# Side chains at the interface: a minibinder for DNA polymerase III subunit chi

The target is DNA polymerase III subunit chi from Pelistega.

Target sequence: MVRIDVAFGAEHRIRQASQAAYRRFLKGGQMLVYCSDEARLTAFSKALWAVDKTAFVPHPRWDASMVQLIQSGRLPLVHIFLCTQLDENILTAWSDKTLPWLLNLDVQCPPAYERFERVLEIVSNHPTDRDLARERMLTYKNAGHQLVYYDLSKPLKQR

Starting binder sequence: MTRKEEFLEQMKPYLKPEEFKKLEKLYKTYEKNGKLSEKELKEFIFLLKVAFQNILEDIKDDVSKEFYEFIKEEFEKYLEKIKS

Nothing here was tested at the bench, so every structure and every effect on binding is a model's prediction.

## Trial 1

What happens if the binder changes E to R at position 31 and D to P at position 62? The pair is predicted to be very harmful. E31, in helix 2, only grazes the target's T54, while D62, in helix 3, forms a salt bridge with the target's R74. The variant cannot be placed reliably on the target. Proline removes the charge and fits poorly in helices, so it is a plausible cause. The starting sequence remains the working design.

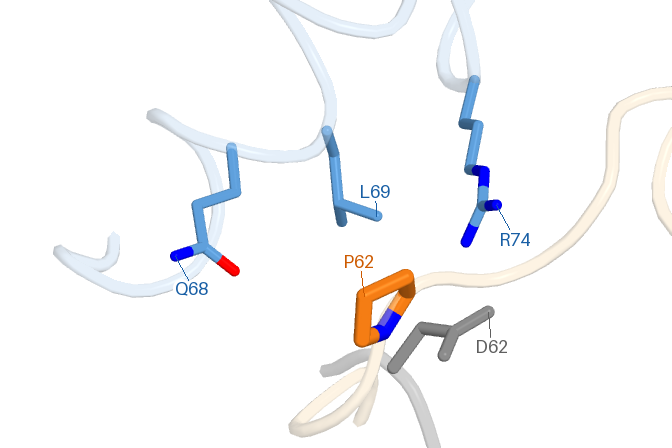
D to P at position 62 near target Q68, L69 and R74, with the old side chain gray, the new one orange and target residues blue. In every panel, a dashed line is a polar contact in that particular model; a bond that most other predictions lack is treated as absent in the text.

## Trial 2

How about Q to R at position 10 with Y to L at position 78? This is also predicted to be very harmful, and is dropped. Q10, in helix 1, rests against target P76 and L77. Y78, in helix 4, lies against target W49, A55 and F56 and hydrogen-bonds to the backbone of T54. Leucine has neither the broad ring nor the hydroxyl, which may help explain why no dependable binding arrangement emerges.

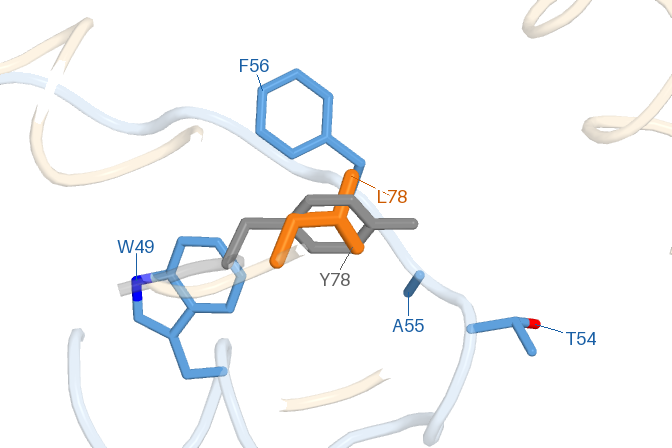
Y to L at position 78, with target W49, T54, A55 and F56.

## Trial 3

What follows from D to E at position 62 and S to F at position 64? They are predicted to be strongly harmful, leaving the working design unchanged. The variant's placement is uncertain, so we can reason only from the old contacts. Glutamate preserves the charge facing target R74. Phenylalanine is more drastic, putting a bulky ring where a small loop serine hydrogen-bonds to target D63 and, through its backbone, to S65.

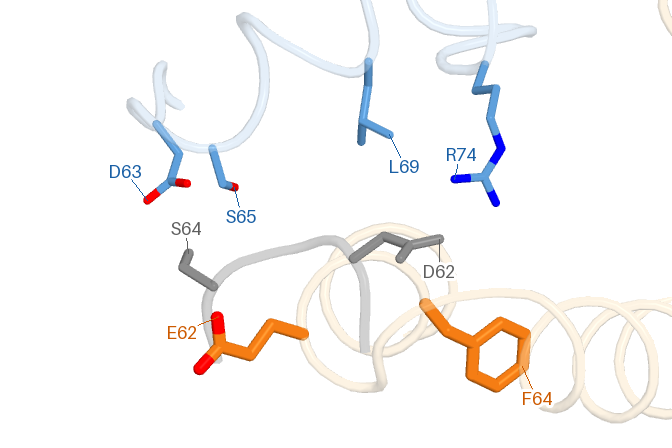
S to F at position 64 and D to E at position 62, laid onto the earlier design's pose, with target D63, S65, L69 and R74.

## Trial 4

What does helix 4 make of F to W at position 70 and K to R at position 77? The combination is predicted to be harmful and is set aside. W70 still leans on target R61, and the binder's R77 still touches target W49. Each substitution preserves the general chemistry while adding bulk, and the contacts do not explain the decline.

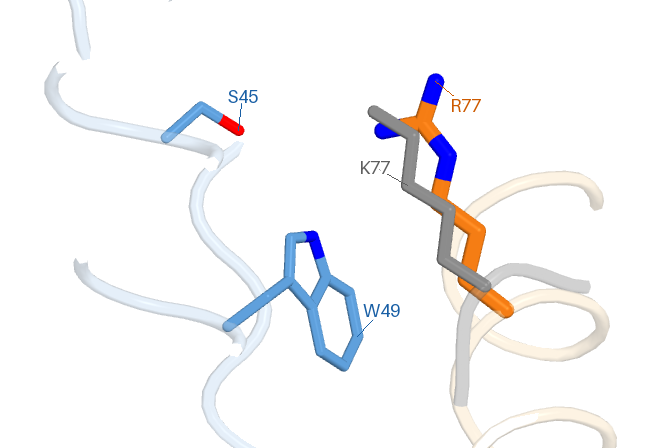
K to R at position 77, with target S45 and W49.

## Trial 5

Suppose we change R to Y at position 3 and Y to V at position 30: what then? The result is predicted to be very harmful and is not kept. R3, in helix 1, hydrogen-bonds to the target backbone at F25, G28 and G29, a job suited to arginine's several donor groups. Y3 gives these bonds up, although it contacts target F25 and L26 and bonds to the backbones of L26 and F56. V30, in helix 2, still touches target T54 but lacks tyrosine's bond to the K53 backbone. The lost arginine network is a reasonable suspect, though neither substitution is isolated.

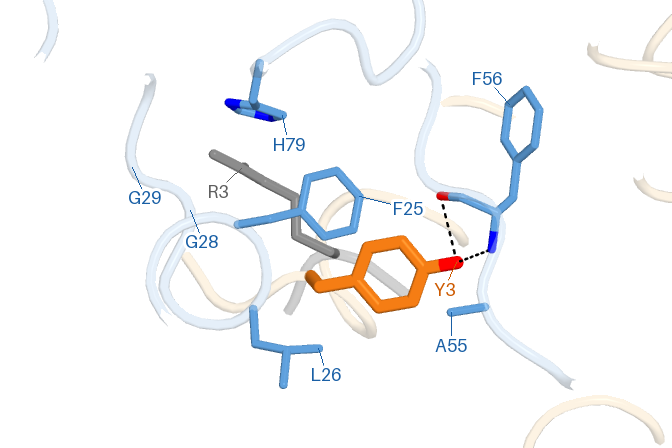
R to Y at position 3, with target F25, L26, G28, G29, F56 and H79.

## Trial 6

Where do K to N at position 4 and D to K at position 58 lead? They are predicted to be harmful, so neither stays. K4 only brushes target D52 and T54, and N4 brushes just T54. D58 has a marginal contact with target R74, which K58 lacks. Both substitutions remove a charge complementary to a nearby target residue, which could matter even at the rim. Elsewhere, the binder's S64 loses its backbone bond to target S65.

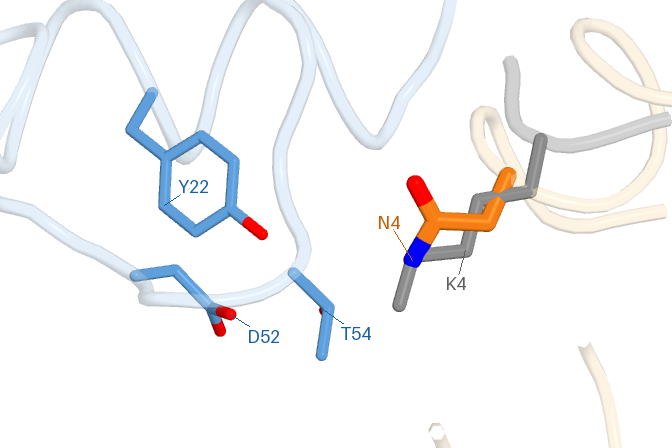
K to N at position 4, with target Y22, D52 and T54.

## Trial 7

What is the effect of F to A at position 70 and Y to N at position 78? This pairing is predicted to be harmful and is discarded. A70 no longer reaches target R61. N78 keeps contact with target W49 and F56 but loses A55 and the bond to the T54 backbone. New contacts appear, including binder M11 against target L77, but they apparently cannot make up for two shortened side chains.

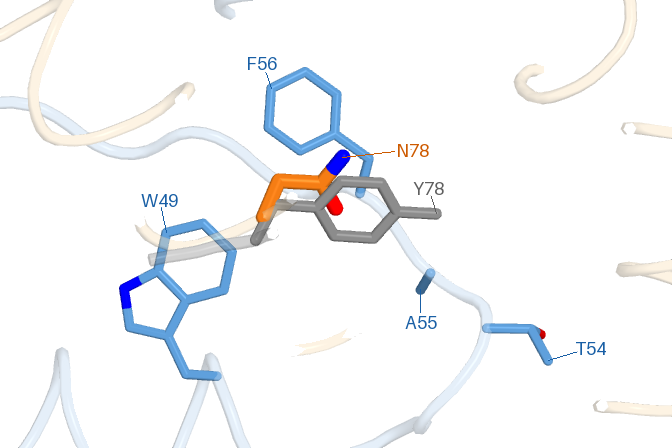
Y to N at position 78, with target W49, T54, A55 and F56.

## Trial 8

How does the binder fare with K to E at position 4 and K to R at position 81? These substitutions are predicted to be harmful, and the working design stands. K81, late in helix 4, hydrogen-bonds to the target backbone at W49, D52 and A55. R81 keeps those bonds and adds one to K53. E4, however, loses its light touch on the target, perhaps repelled by D52, and the neighboring binder R3 loses its bonds to target F25 and G28. A gain at one site can come with losses at another.

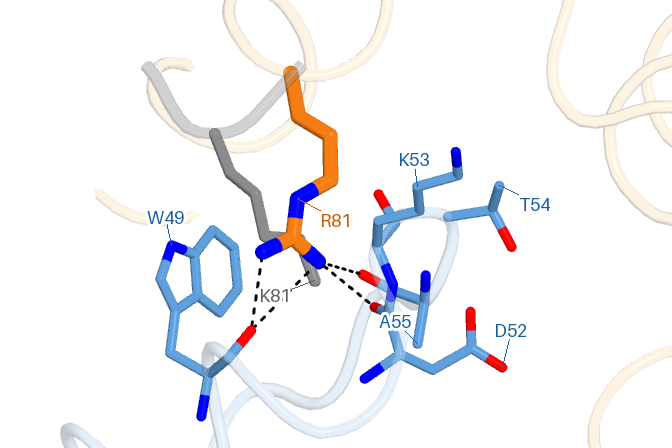
K to R at position 81, with target W49, D52, K53, T54 and A55.

## Trial 9

What if R to Y at position 3 is paired with G to K at position 34? The outcome is predicted to be harmful, and the pair is left behind. Y3 sits against target F25, L26 and L77 and bonds to the F56 backbone, again without arginine's network. In a binder loop, K34 trades glycine's backbone bond to target K53 for a salt bridge with D52 and contact with T54. The decline is smaller than in trial 5, but the differing partner substitutions prevent a verdict on K34 alone.

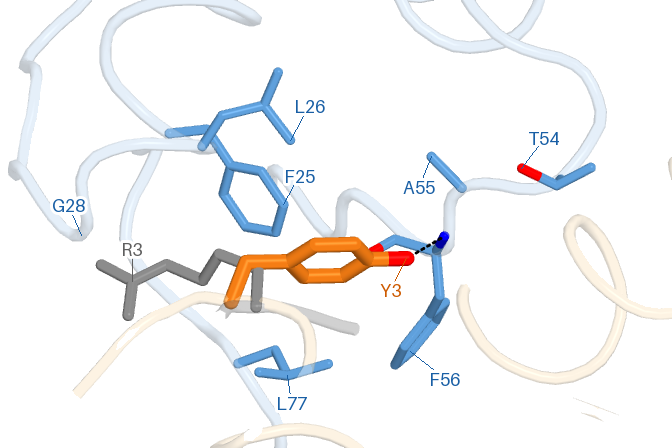
R to Y at position 3, with target F25, L26, G28, F56 and L77.

## Trial 10

What comes of G to D at position 34 and K to W at position 81? They are predicted to be severely harmful and go no further. With no trustworthy model of the complex, the cause is a matter of inference. Aspartate brings negative charge toward target D52, and tryptophan cannot reproduce lysine's bonds to the backbone of target W49, D52 and A55.

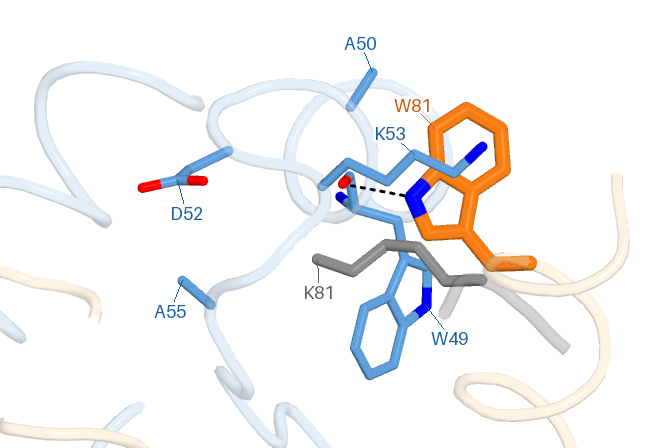
K to W at position 81, with target W49, A50, D52, K53 and A55.

## Trial 11

How do S to A at position 64 and K to L at position 77 turn out? Together they are predicted to be very harmful, so both are dropped. Alanine lacks the hydroxyl that serine offers target D63, and leucine replaces the long, charged side chain lying against target W49. The binding arrangement becomes uncertain. As in trial 3, losing S64 accompanies a large decline, suggesting that its polar contact matters.

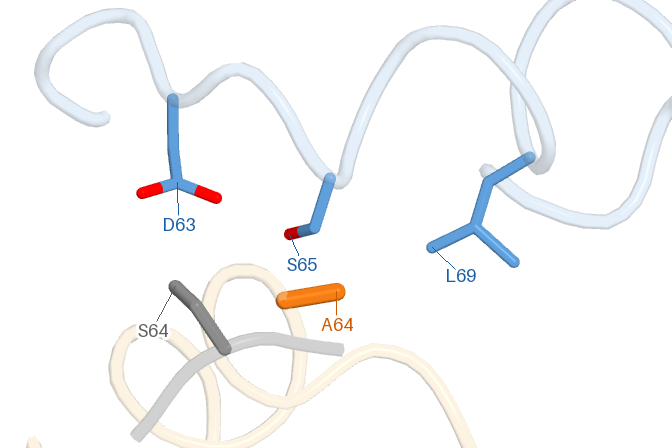
S to A at position 64, laid onto the earlier design's pose, with target D63, S65 and L69.

## Trial 12

What should we expect from R to F at position 3 and K to D at position 81? The pair is predicted to be highly harmful and is not adopted. Both original residues donate hydrogen bonds to the target backbone, R3 around G28 and K81 around D52. Neither new side chain can do so, and aspartate would probably repel the backbone oxygens. No convincing placement is found.

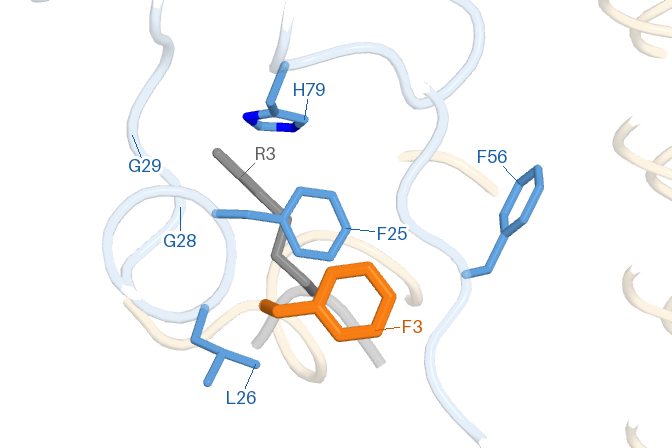
R to F at position 3, with target F25, L26, G28, G29, F56 and H79.

## Trial 13

What about two charge reversals, R to E at position 3 and E to R at position 74? These are predicted to be very harmful, and the working design stays put. The binder's E74, in helix 4, touches target W49 and hydrogen-bonds to the H59 backbone. Each reversal exchanges a hydrogen-bond donor for an acceptor or the opposite, probably mismatching the backbone it faces. The variant has no reliable position on the target.

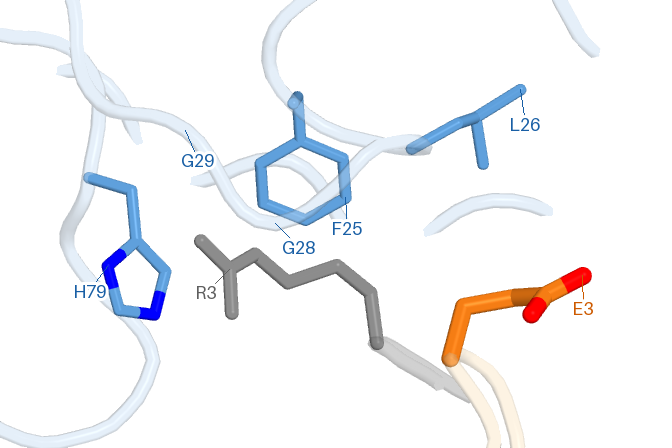
R to E at position 3, laid onto the earlier design's pose, with target F25, L26, G28, G29 and H79.

## Trial 14

How does helix 1 take R to L at position 3 and Q to I at position 10? The change is predicted to be strongly harmful and is not retained. L3 nestles against target F25, L26, L77 and H79, and I10 keeps glutamine's contacts with P76 and L77. Yet arginine's backbone bonds are gone, as is the bond from binder E6 to target H79. Nonpolar contact seems a poor replacement for hydrogen bonding here.

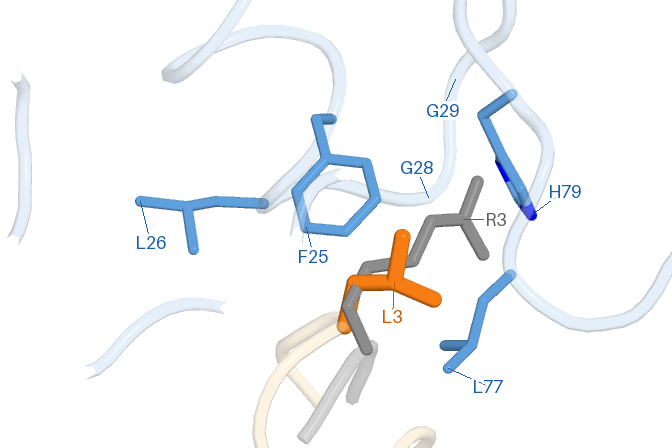
R to L at position 3, with target F25, L26, G28, G29, L77 and H79.

## Trial 15

What results from K to S at position 4 and V to W at position 63? They are predicted to be very harmful, and neither is carried forward. The binder's V63 sits in a loop against target L69, where tryptophan may be too large. Serine also removes the positive charge near target D52. The complex is too uncertain to show which matters more.

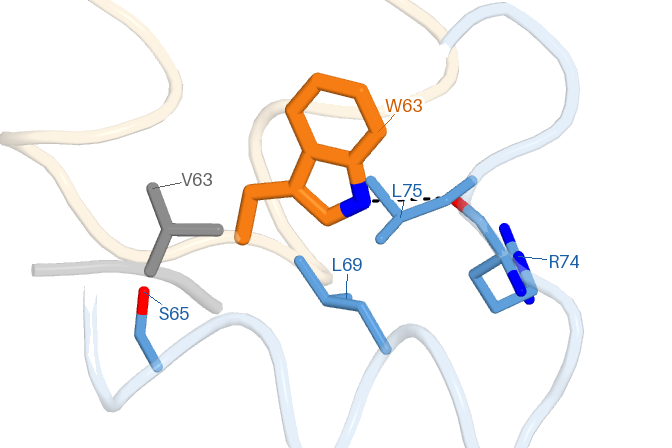
V to W at position 63, with target S65, L69, R74 and L75.

## Trial 16

What happens with Y to F at position 30 and D to E at position 62? The pair is predicted to be very helpful and enters the working design. F30 keeps its contact with target T54 while giving up the bond to the K53 backbone, so that bond appears dispensable. E62 retains the salt bridge with target R74. Glutamate's longer reach and greater preference for helices may contribute, but the contacts do not explain so large a gain or divide the credit. Since E62 also appeared in trial 3, F64 now looks the likelier problem there.

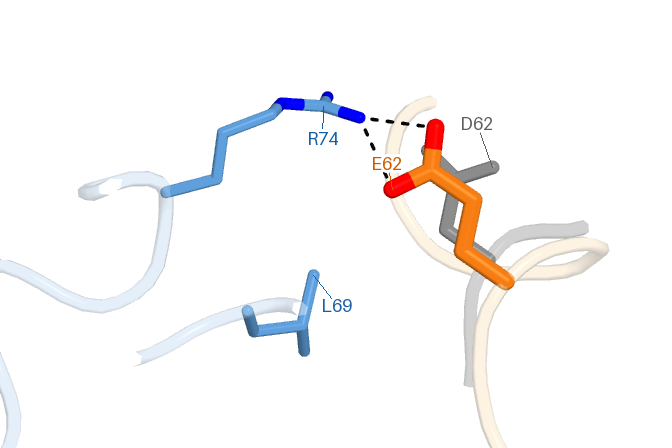
D to E at position 62, with target L69 and R74.

## Trial 17

Building on F30 and E62, what do F to L at position 67 and F to Q at position 70 bring? They are predicted to be helpful, and both join the working design. In helix 4, L67 keeps contact with target D63 and M66 but lets go of P60 and L75. Q70 lies against target P60 and R61 and adds a hydrogen bond to the R61 backbone. Neither tryptophan nor alanine made that bond, so a polar group with enough reach may suit this spot, though L67 could share the credit.

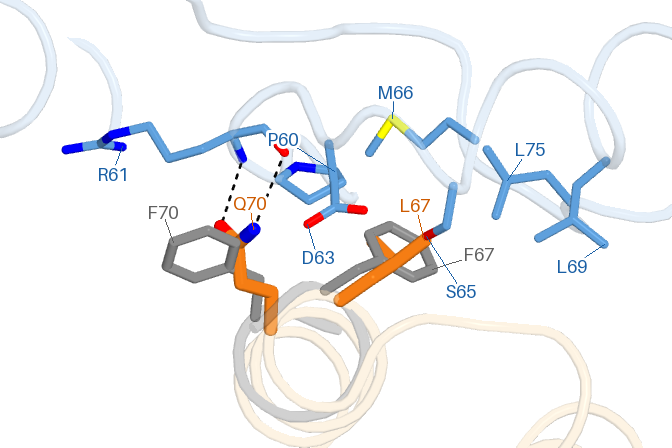
F to L at position 67 and F to Q at position 70, with target P60, R61, D63, M66 and L75.

## Trial 18

How does this working design respond to F to M at position 7 and I to Y at position 82? The substitutions are predicted to be very harmful and are left out. M7, in helix 1, keeps phenylalanine's contacts with target F56 and L77 and adds F25 and P58. Position 82 stays peripheral, skimming target T54 instead of K53. Meanwhile binder R3 loses its bond to target G29, and binder E6 loses its hold on target H79. Those neighboring losses may outweigh methionine's wider contact.

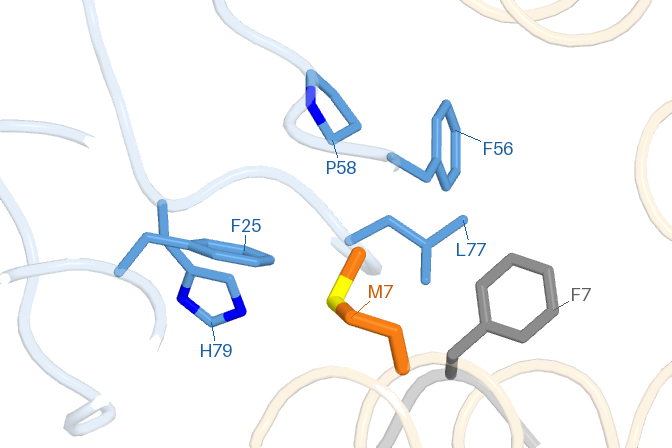
F to M at position 7, with target F25, F56, P58, L77 and H79.

## The final design and what the target wants

The best design is that of trial 17, carrying F30, E62, L67 and Q70. It is predicted to be much better than the start, with a confidently modelled interface.

Final binder sequence: MTRKEEFLEQMKPYLKPEEFKKLEKLYKTFEKNGKLSEKELKEFIFLLKVAFQNILEDIKDEVSKELYEQIKEEFEKYLEKIKS

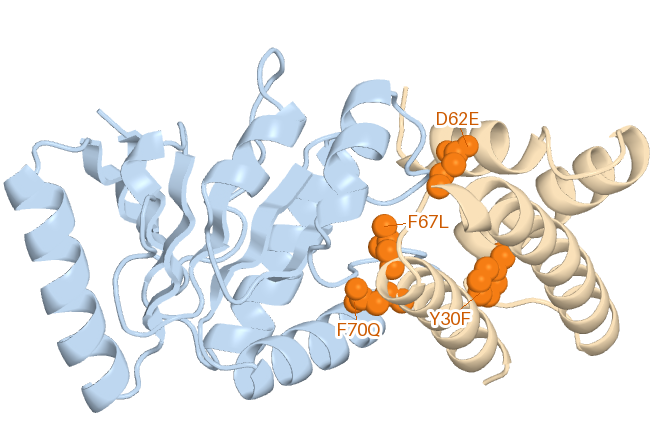
The whole final complex, with the target pale blue, the binder pale orange and the side chains that differ from the start as orange spheres.

So what does this target ask of a binder? Because substitutions came in pairs, each preference is an inference. The predictions favor side chains that hydrogen-bond to its exposed backbone: binder R3 to target F25, G28 and G29, binder K81 to W49, D52 and A55, binder Q70 to R61, and binder E74 to H59.

They also favor aromatic rings at binder positions 7, 75 and 78 around target F56, with Y78 bonding to T54, and binder F30 against T54. Binder Q10 covers target P76 and L77, E6 engages target H79, and K77 lies along target W49. Further along, they favor glutamate at binder position 62 facing target R74, a compact V63, a small polar S64 and leucine at position 67.

The predictions disfavor replacing the binder's R3 or K4, putting tryptophan or aspartate at position 81, shrinking Y78, and introducing proline at position 62 or bulky rings at positions 63 and 64. Above all, they favor keeping the hydrogen bonds to the target backbone at positions 3 and 81 over simply touching more of the target.